# Refining a minibinder against a Cytophagales RNA methyltransferase

The target, an RNA methyltransferase from Cytophagales: MISKGLLKYIRSLQIKKYRLLHQAFTVEGEKSVAELLQSDFELETVLATEKFLLKHTHLLRKGFEVITVGEEELGKAGSMETNNAALAIAKMRPVPEFAWSQHPFILALDEVRDPGNLGTIIRIADWYGLTSIVLSESSADFYNQKVIAATMGSFTRITPHYVDLASFLEKRPQNVPVYGAALEGENVHRQDLQPQGVLVMGNESHGIRPEIMNLVSQPLHIPGRGGAESLNVGTATAILLDNFFRNIQ

The starting minibinder, 91 residues long: MNLSLEELLRLVSNYDPYSDYEWIDFPGITEYFKEKGIKVVEAYSSDGYRLVYDGDNIIRLYDENGKLLSTYDYDDDDDDNDDVLRIRKKR

Folding the sequences together gives this model.
């Protein structure tokens, strides 16, 4: 049985200010917790069902508390409607200063506010081998439980850099192109794209902010043939990244 | 004072328009009220939830039918009710 104090602590981590205060976050569900256990994140506590513990015995390490719980207790502690596996508390990793020389291609997010979209984009970034993303400070919180869940484990491989995005782009090295997703951009399928430079993806409703768009040297669009007015930002990110990476061996 | 619950949650930085749930941070809300010198608040959500704070430092949360869902007593360290409560948005 989990203590009342532990339960209150876990539930408080649903709120960003308490995540920041404690430098901690929660991870729920079998896939996400198993990925976390294989990562370099420092863990505080794992709440898990007997079934999860038996299946994943090889992942259990020293340095954190493991508490056997039932599904009902996981439901009380977490945000998932059903969780028959696990919930973990992990410490946030330090974020090193962003090093331009280590990232020939950078995915930058301008006001991506939907946690589901952010999580999907993180998974896509991981799929293409990125290890960092850059986000405006107004974008969704990387450690929000809905974001973490939507990454399907990719959160363990991606470092988020929250920046003043205009200042970040202004300080870019010489000869770093800035691409941006825009309806008025050039047809992405007619470009010879390489994974070099910065790709900016914008807000779900209003796209890239005007002050950021002024720093975009090459706007890109995905041509459509149907009646839809726009694509989901996660979907658009996948299509654009594929065009940047499709010629890599 | 009267305001929407959504506005109140934005003021304490825990509103999420993309979630099927609202997360109510009772200590955070109470601390905000005390910081601003607010003695009495009644806040309503678009879904019919009603949050009431009065001069006894207790927050009371009611559903659309007037049923008391939870209380939070800032002055009671032994309060068994949750400090952070999840409520379901209506769809």
């Amino acid at each position: 049985m989990i203590s009342k104090g532990l339960l209150k602590y876990i539930r408080s981590l649903q709120i960003k200010k308490y995540r920041l205060l404690h430098q901690a976050f929660t991870v729920e569900g079998e896939k996400s917790v198993a990925e976390l256990l294989q990562s370099d994140f420092e863990l505080e506590t794992v709440l898990a069902t007997e079934k999860f513990l038996l299946k994943h015995t090889h992942l259990l390490r020293k340095g954190f508390e493991v508490i056997t719980v039932g599904e009902e207790e996981l439901g009380k502690a977490g945000s998932m409607e059903t969780n028959n596996a696990a919930l973990a508390i992990a410490k946030m990793r330090p974020v090193p200063e962003f090093a331009w020389s280590q990232h020939p291609f950078i995915l930058a997010l301008d006001e991506v506010r939907d946690p589901g979209n952010l999580g999907t984009i993180i998974r896509i970034a991981d799929w293409y081998g990125l290890t960092s993303i850059v986000l405006s400070e107004s974008s969704a919180d990387f450690y929000n439980q809905k974001v973490i869940a939507a990454t399907m484990g990719s959160f363990t491989r991606i470092t988020p850099h929250y920046v003043d995005l205009a200042s970040f782009l202004e300080k870019r090295p010489q000869n770093v192109p800035v691409y941006g997703a825009a309806l008025e951009g050039e047809n992405v399928h007619r470009q010879d794209l390489q994974p070099q430079g910065v790709l900016v993806m914008g807000n779900e409703s209003h796209g890239i902010r005007p002050e950021i768009m002024n720093l975009v040297s090459q706007p890109l669009h995905i041509p459509g043939r149907g009646g839809a007015e726009s694509l989901n930002v996660g979907t658009a990110t996948a299509i654009l990244l594929d065009n940047f990476f499709r010629n890599i061996q | 004072m009267n305001l929407s619950l959504e506005e109140l949650l934005r003021l304490v930085s825990n509103y999420d328009p993309y979630s099927d749930y609202e997360w109510i941070d009772f200590p955070g809300i109470t601390e905000y009220f005390k910081e601003k010198g607010i003695k009495v608040v009644e806040a309503y959500s678009s879904d019919g939830y009603r949050l009431v704070y009065d001069g006894d430092n207790i927050i009371r949360l009611y559903d659309e039918n007037g049923k008391l869902l939870s209380t939070y007593d800032y002055d009671d360290d032994d309060d068994d009710n949750d400090d952070v409560l999840r409520i379901r948005k209506k769809r």

The site is rich in positive charge. The target's helical Lys4, Lys8 and Arg11 meet an acidic binder loop, while its Lys17 and Glu81 pair with the binder's Asp25 and Arg88. Other contacts involve the target's Ile15, Ser79 and Arg113 to Pro115.

Every structure and binding outcome here is computed, not measured. Each round substitutes binder residues in the best design so far.

## Round 1: p.Val12Thr + p.Asn14Gly + p.Trp23Gln

This combination is worth a look, because it is predicted to impair binding severely. The variant has no reliable pose. In the starting binder, Trp23 rests against the target's Gln14 and Ser79, Asn14 grazes its Ile15, and Val12 makes no lasting contact. Losing the broad indole ring may hurt, but any of the three substitutions could be responsible.

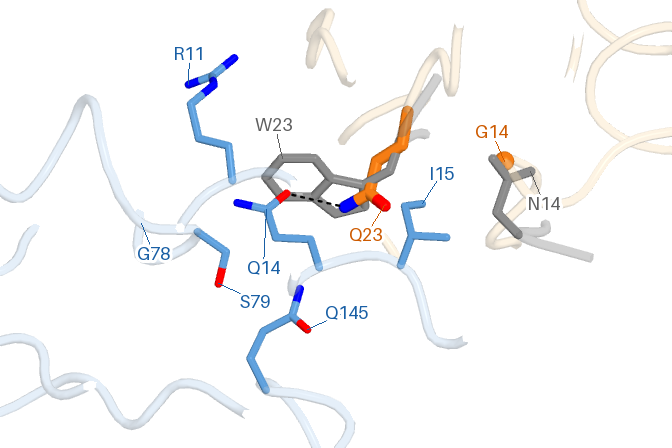
Close-up of p.Trp23Gln and p.Asn14Gly near the target's Gln14, Ile15 and Ser79, with old side chains gray, new ones orange and target residues blue. Each close-up shows one of several predicted models, with close polar atoms joined by dashes; the text follows the consensus of the predictions, so the two can differ.

## Round 2: p.Tyr18Leu

p.Tyr18Leu weakens predicted binding. The binder's Tyr18 lies against the target's Arg113, Asp114 and Pro115, and hydrogen-bonds through backbone to Lys146. With leucine, the pose becomes uncertain. A flat aromatic ring probably suits the proline and arginine surfaces better than a shorter, branched chain.

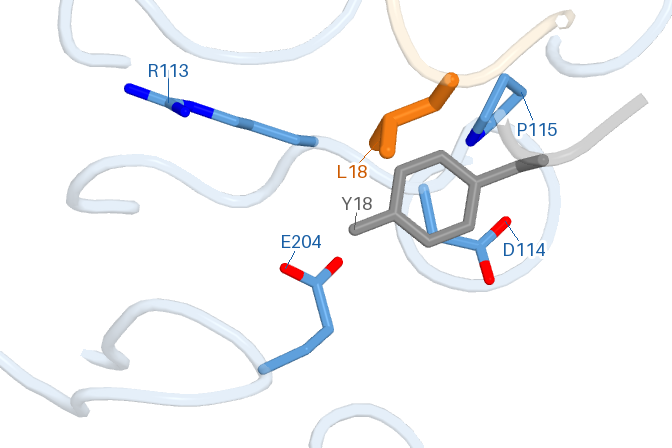
p.Tyr18Leu laid onto the earlier pose, beside the target's Arg113, Asp114 and Pro115.

## Round 3: p.Asn14Ala

With p.Asn14Ala, the binder is predicted to bind more strongly than the best design so far, and replaces it. Where asparagine only brushed the target's Ile15, alanine packs against it, plausibly because a small nonpolar group fits that hydrocarbon surface. The binder's Trp23 also reaches Ile15, its Tyr21 meets the target's Ser79, and its Asp16 hydrogen-bonds to the target's Asn144. Binder Arg86 loses a hydrogen bond to the Ser79 backbone.

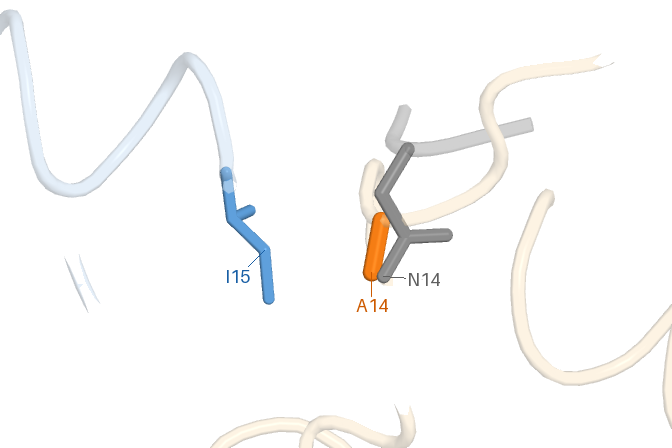
p.Asn14Ala next to the target's Ile15.

## Round 4: p.Val12Thr

p.Val12Thr deserves attention, because it sharply impairs modelled binding. The binder's Val12, in its first helix, now makes a backbone hydrogen bond with the target's Lys17, but the variant finds no dependable pose. Threonine could make the same bond, so the contacts do not explain the loss. Its hydroxyl may unsettle local packing. This substitution could also account for round 1.

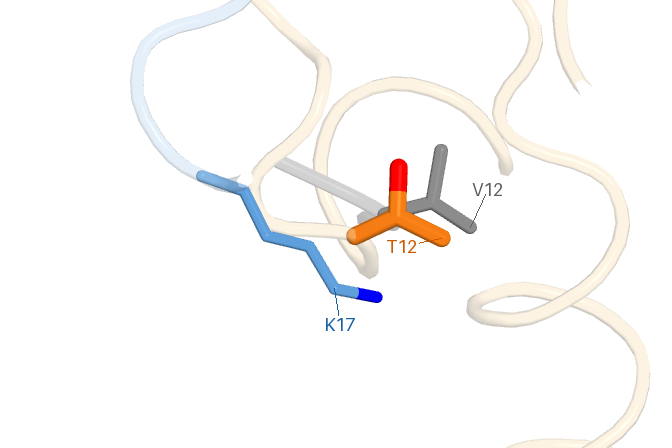
p.Val12Thr near the target's Lys17.

## Round 5: p.Asp79Glu + p.Arg88Lys

This pair improves predicted binding and is carried forward. Binder Lys88 keeps arginine's salt bridge to the target's Glu81. Binder Glu79 only skims the target's Lys4 and Lys8, and the backbone hydrogen bond to Lys8 now involves binder Asp78 instead. The binder's Trp23 gains contact with the target's Arg11, while its Asp82 and Asp83 lose salt bridges to Arg11 and Lys8. These mixed changes do not clearly explain the gain.

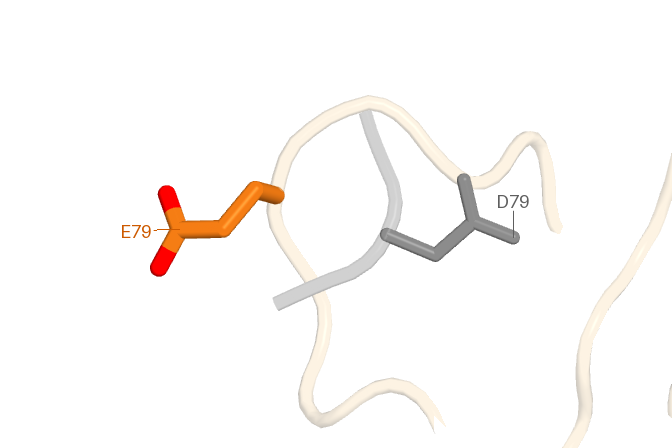
p.Asp79Glu, with the old binder laid onto the new pose and no target residue close enough to draw.

## Round 6: p.Val40Ser + p.Tyr44Ile + p.Asp82Glu

This variant is predicted to bind about as strongly as the best design so far, which stays in place. Binder Asp82 hardly reaches the target's Lys8, whereas the longer glutamate forms a salt bridge with Arg11. Strand positions 40 and 44 make no steady target contact before or after. The bridge may add little, or the other substitutions may offset it.

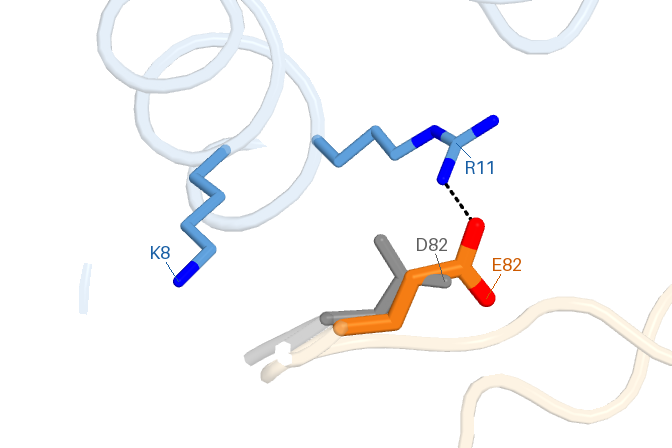
p.Asp82Glu beside the target's Lys8 and Arg11.

## Round 7: p.Ser13Asn + p.Tyr21Leu + p.Asp25Asn

These substitutions are instructive, because they greatly impair computed binding. No convincing pose remains. The binder's Asp25 forms a salt bridge with the target's Lys17 and a hydrogen bond with the target's Tyr18, and neutral asparagine cannot keep the charge pair. However, the set also replaces binder Tyr21, which leans on the target's Ser79, and the lightly engaged Ser13, so the cause stays open.

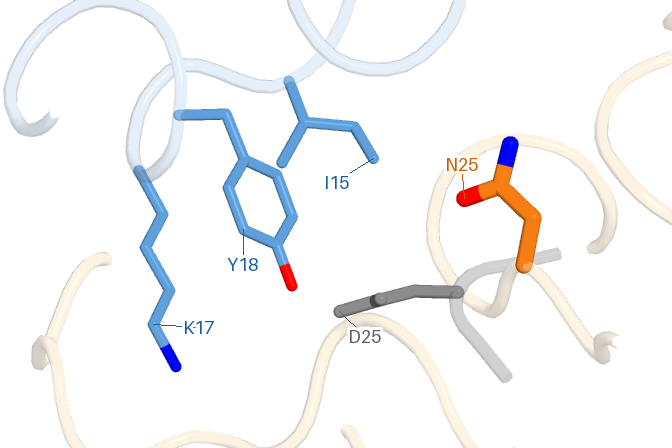
p.Asp25Asn among the target's Ile15, Lys17 and Tyr18.

## Round 8: p.Asp16Pro + p.Asp78Ser + p.Val84Thr

This set weakens predicted binding drastically. The pose is unreliable, and all three binder positions had interface roles: Asp16 hydrogen-bonds to the target's Asn144, Asp78 bonds through backbone to Lys8, and Val84 nestles against Arg11, Ser12 and Ile15. Proline constrains a loop, serine removes a charge, and threonine adds polarity to a packed surface. Any of these might contribute.

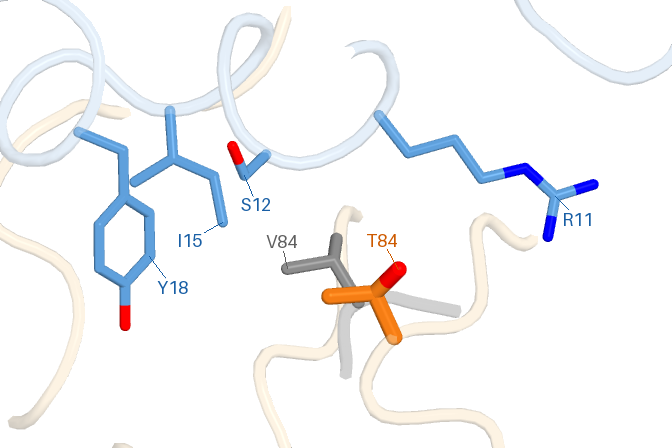
p.Val84Thr laid onto the earlier pose, near the target's Arg11, Ser12 and Ile15.

## Round 9: p.Tyr21Thr

With p.Tyr21Thr, the binder is expected to bind more weakly than the best design so far. Tyrosine packs against the target's Ser79, but the shorter threonine holds no steady contact. Binder Val12, Ala14 and Tyr18 also lose interactions with the target's Lys17, Ile15 and Lys146, respectively, although binder Arg86 regains its bond to the Ser79 backbone. The ring seems to help seat the wider interface.

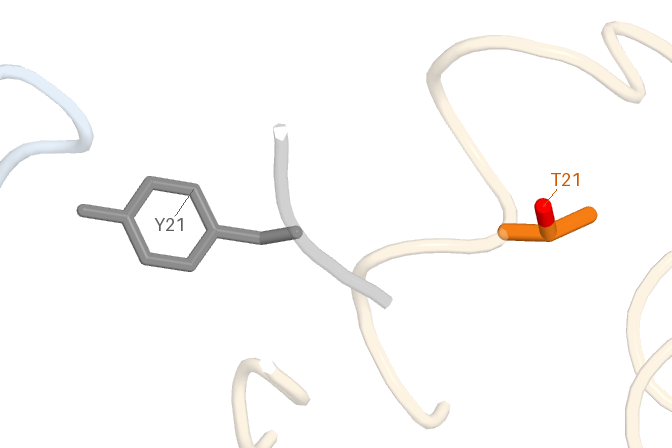
p.Tyr21Thr, with the old binder laid onto the new pose and no target residue within drawing range.

## Round 10: p.Tyr18Leu + p.Asp20Glu + p.Leu85Gln

This trio merits a look, because it is predicted to impair binding heavily. The model cannot place the binder with confidence. Removing binder Tyr18 from the target's Arg113 to Pro115 patch was already unfavorable alone. Lengthening binder Asp20 may also disturb its salt bridge with the target's Lys146, while binder Leu85 had only glancing contact with Arg11.

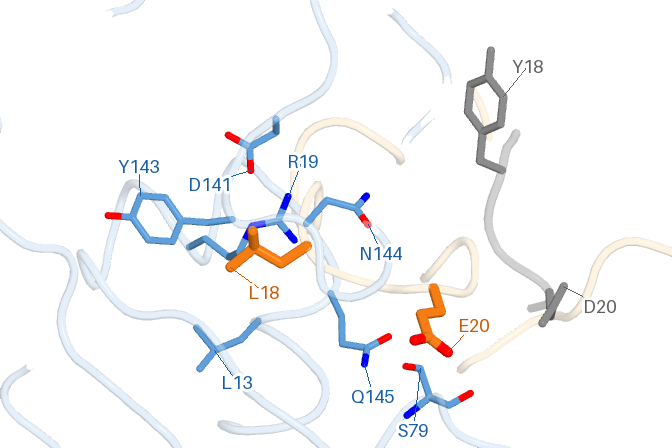
p.Tyr18Leu and p.Asp20Glu laid onto the earlier pose, with the target's Asp141, Tyr143, Asn144 and Gln145.

## Round 11: p.Tyr21Lys + p.Gly28Ala + p.Lys88Phe

Together these substitutions greatly weaken modelled binding. No trustworthy pose emerges. The binder gives up the ring that meets the target's Ser79 and the charge that pairs with its Glu81. It also gains a methyl group at position 28, close to the target's Lys17 and Tyr18. Their separate costs are unknown.

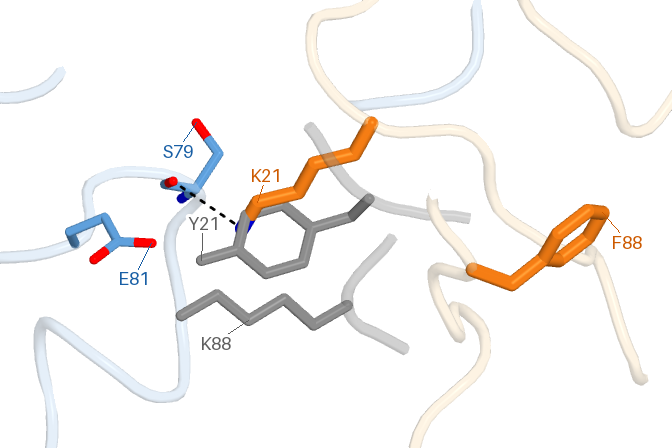
p.Tyr21Lys and p.Lys88Phe with the target's Ser79 and Glu81.

## Round 12: p.Val12Met + p.Glu79Leu + p.Asp80Glu

This binder is predicted to bind far more weakly than the best design so far. Its pose is unresolved. Binder Asp80 had a salt bridge with the target's Lys4, and Glu79 sat loosely near Lys4 and Lys8, so altering their reach and charge may suit these lysines poorly. Replacing binder Val12, already a sensitive position, is another possible cause.

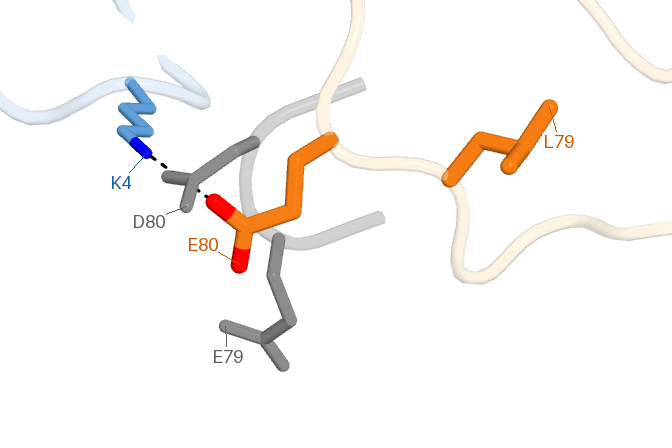
p.Asp80Glu and p.Glu79Leu near the target's Lys4.

## Round 13: p.Ser13Gly + p.Leu61Met + p.Asp82Glu

This combination is worth examining, because it improves predicted binding, and it becomes the best design so far. Binder Glu82 again bridges to the target's Arg11. Binder Gly13 still grazes the target's Ile15 but no longer Lys17, and position 61 stays out of steady contact. The same bridge brought no net gain in round 6, so the accompanying substitutions probably matter.

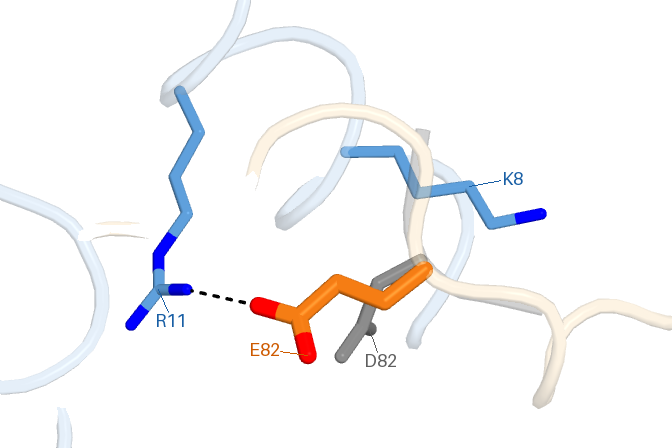
p.Asp82Glu with the target's Lys8 and Arg11.

## Round 14: p.Asp20Glu + p.Tyr21Glu + p.Val84Met

This set weakens computed binding by a wide margin. The pose shifts, and binder Glu20 lies near the target's Asp114, where like charges probably repel. Binder Glu21 lacks tyrosine's packing against the target's Ser79, and binder Tyr18 loses the target's Asp114, Pro115 and Lys146. Binder Met84 keeps valine's partners and Glu79 gains a salt bridge to the target's Lys76, apparently without compensating.

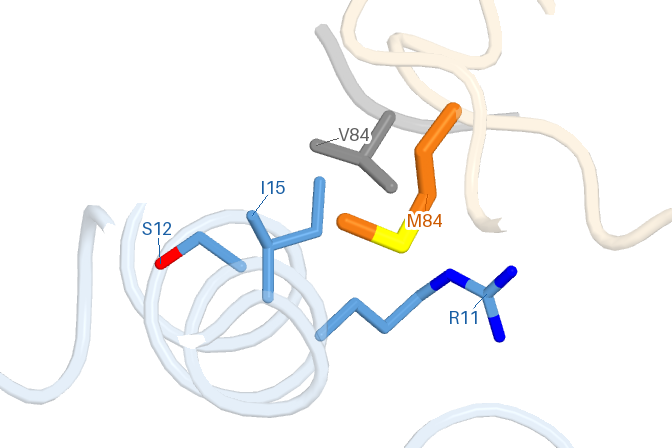
p.Val84Met beside the target's Arg11, Ser12 and Ile15.

## Round 15: p.Asn2Ser + p.Val41Ala + p.Glu82Trp

This variant is predicted to bind more strongly than the best design so far, and is kept. Binder Trp82 trades the salt bridge for packing against the target's Lys4, Leu7, Lys8 and Arg11. Lysine and arginine have long hydrocarbon stems that can support an indole ring. Binder Val84 gains a backbone hydrogen bond with Arg11, while Asp80 loses its bridge to Lys4. Binder positions 2 and 41 make no lasting target contact, so tryptophan is the likeliest contributor, though it is not tested alone.

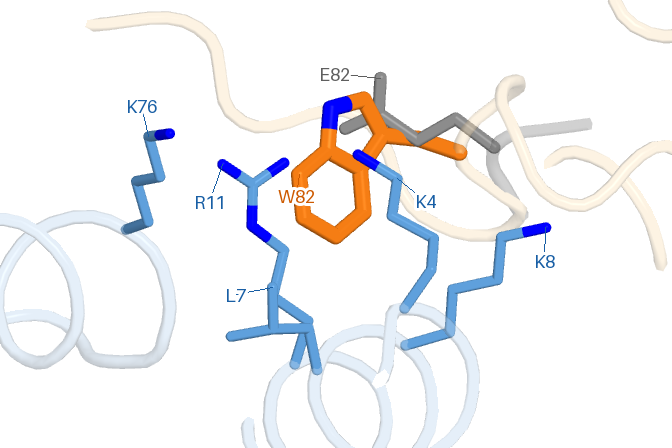
p.Glu82Trp with the target's Lys4, Leu7, Lys8 and Arg11.

## The resulting design

The best design overall comes from round 15: MSLSLEELLRLVGAYDPYSDYEWIDFPGITEYFKEKGIKVAEAYSSDGYRLVYDGDNIIRMYDENGKLLSTYDYDDDDEDNWDVLRIKKKR

It carries p.Asn2Ser + p.Ser13Gly + p.Asn14Ala + p.Val41Ala + p.Leu61Met + p.Asp79Glu + p.Asp82Trp + p.Arg88Lys. Its interface is modelled with confidence, and its predicted binding is far stronger than the starting binder's.

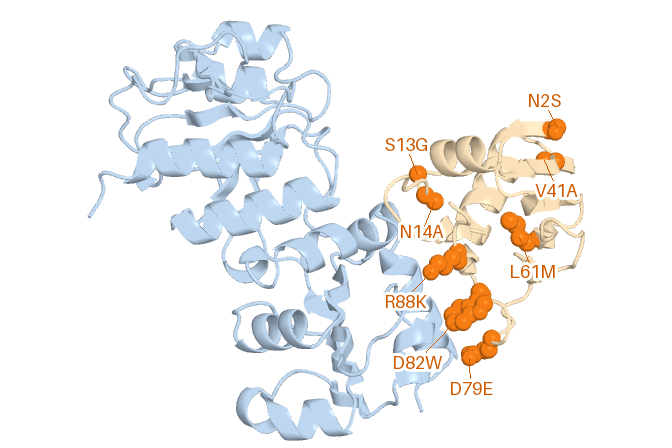
The final complex, with the target pale blue, the binder pale orange and side chains that differ from the start as orange spheres.

## What this target wants

The predictions favor aromatic and nonpolar packing, despite the site's positive charge. Single substitutions give the clearest evidence: the binder does best with Ala14 against the target's Ile15, Tyr18 against Arg113 to Pro115, Tyr21 against Ser79, and valine at position 12.

With less certainty, they favor binder Trp82 along the target's Lys4 to Arg11 helix, and Trp23 and Val84 around Arg11 and Ile15. They also support keeping an acid at binder position 25 for the target's Lys17, a base at 88 for Glu81, and Asp16 for Asn144.

The predictions argue against replacing binder tyrosines 18 and 21 with nonaromatic residues, putting threonine at 12, or bringing an acid near the target's Asp114. A new salt bridge is no guarantee of better predicted binding.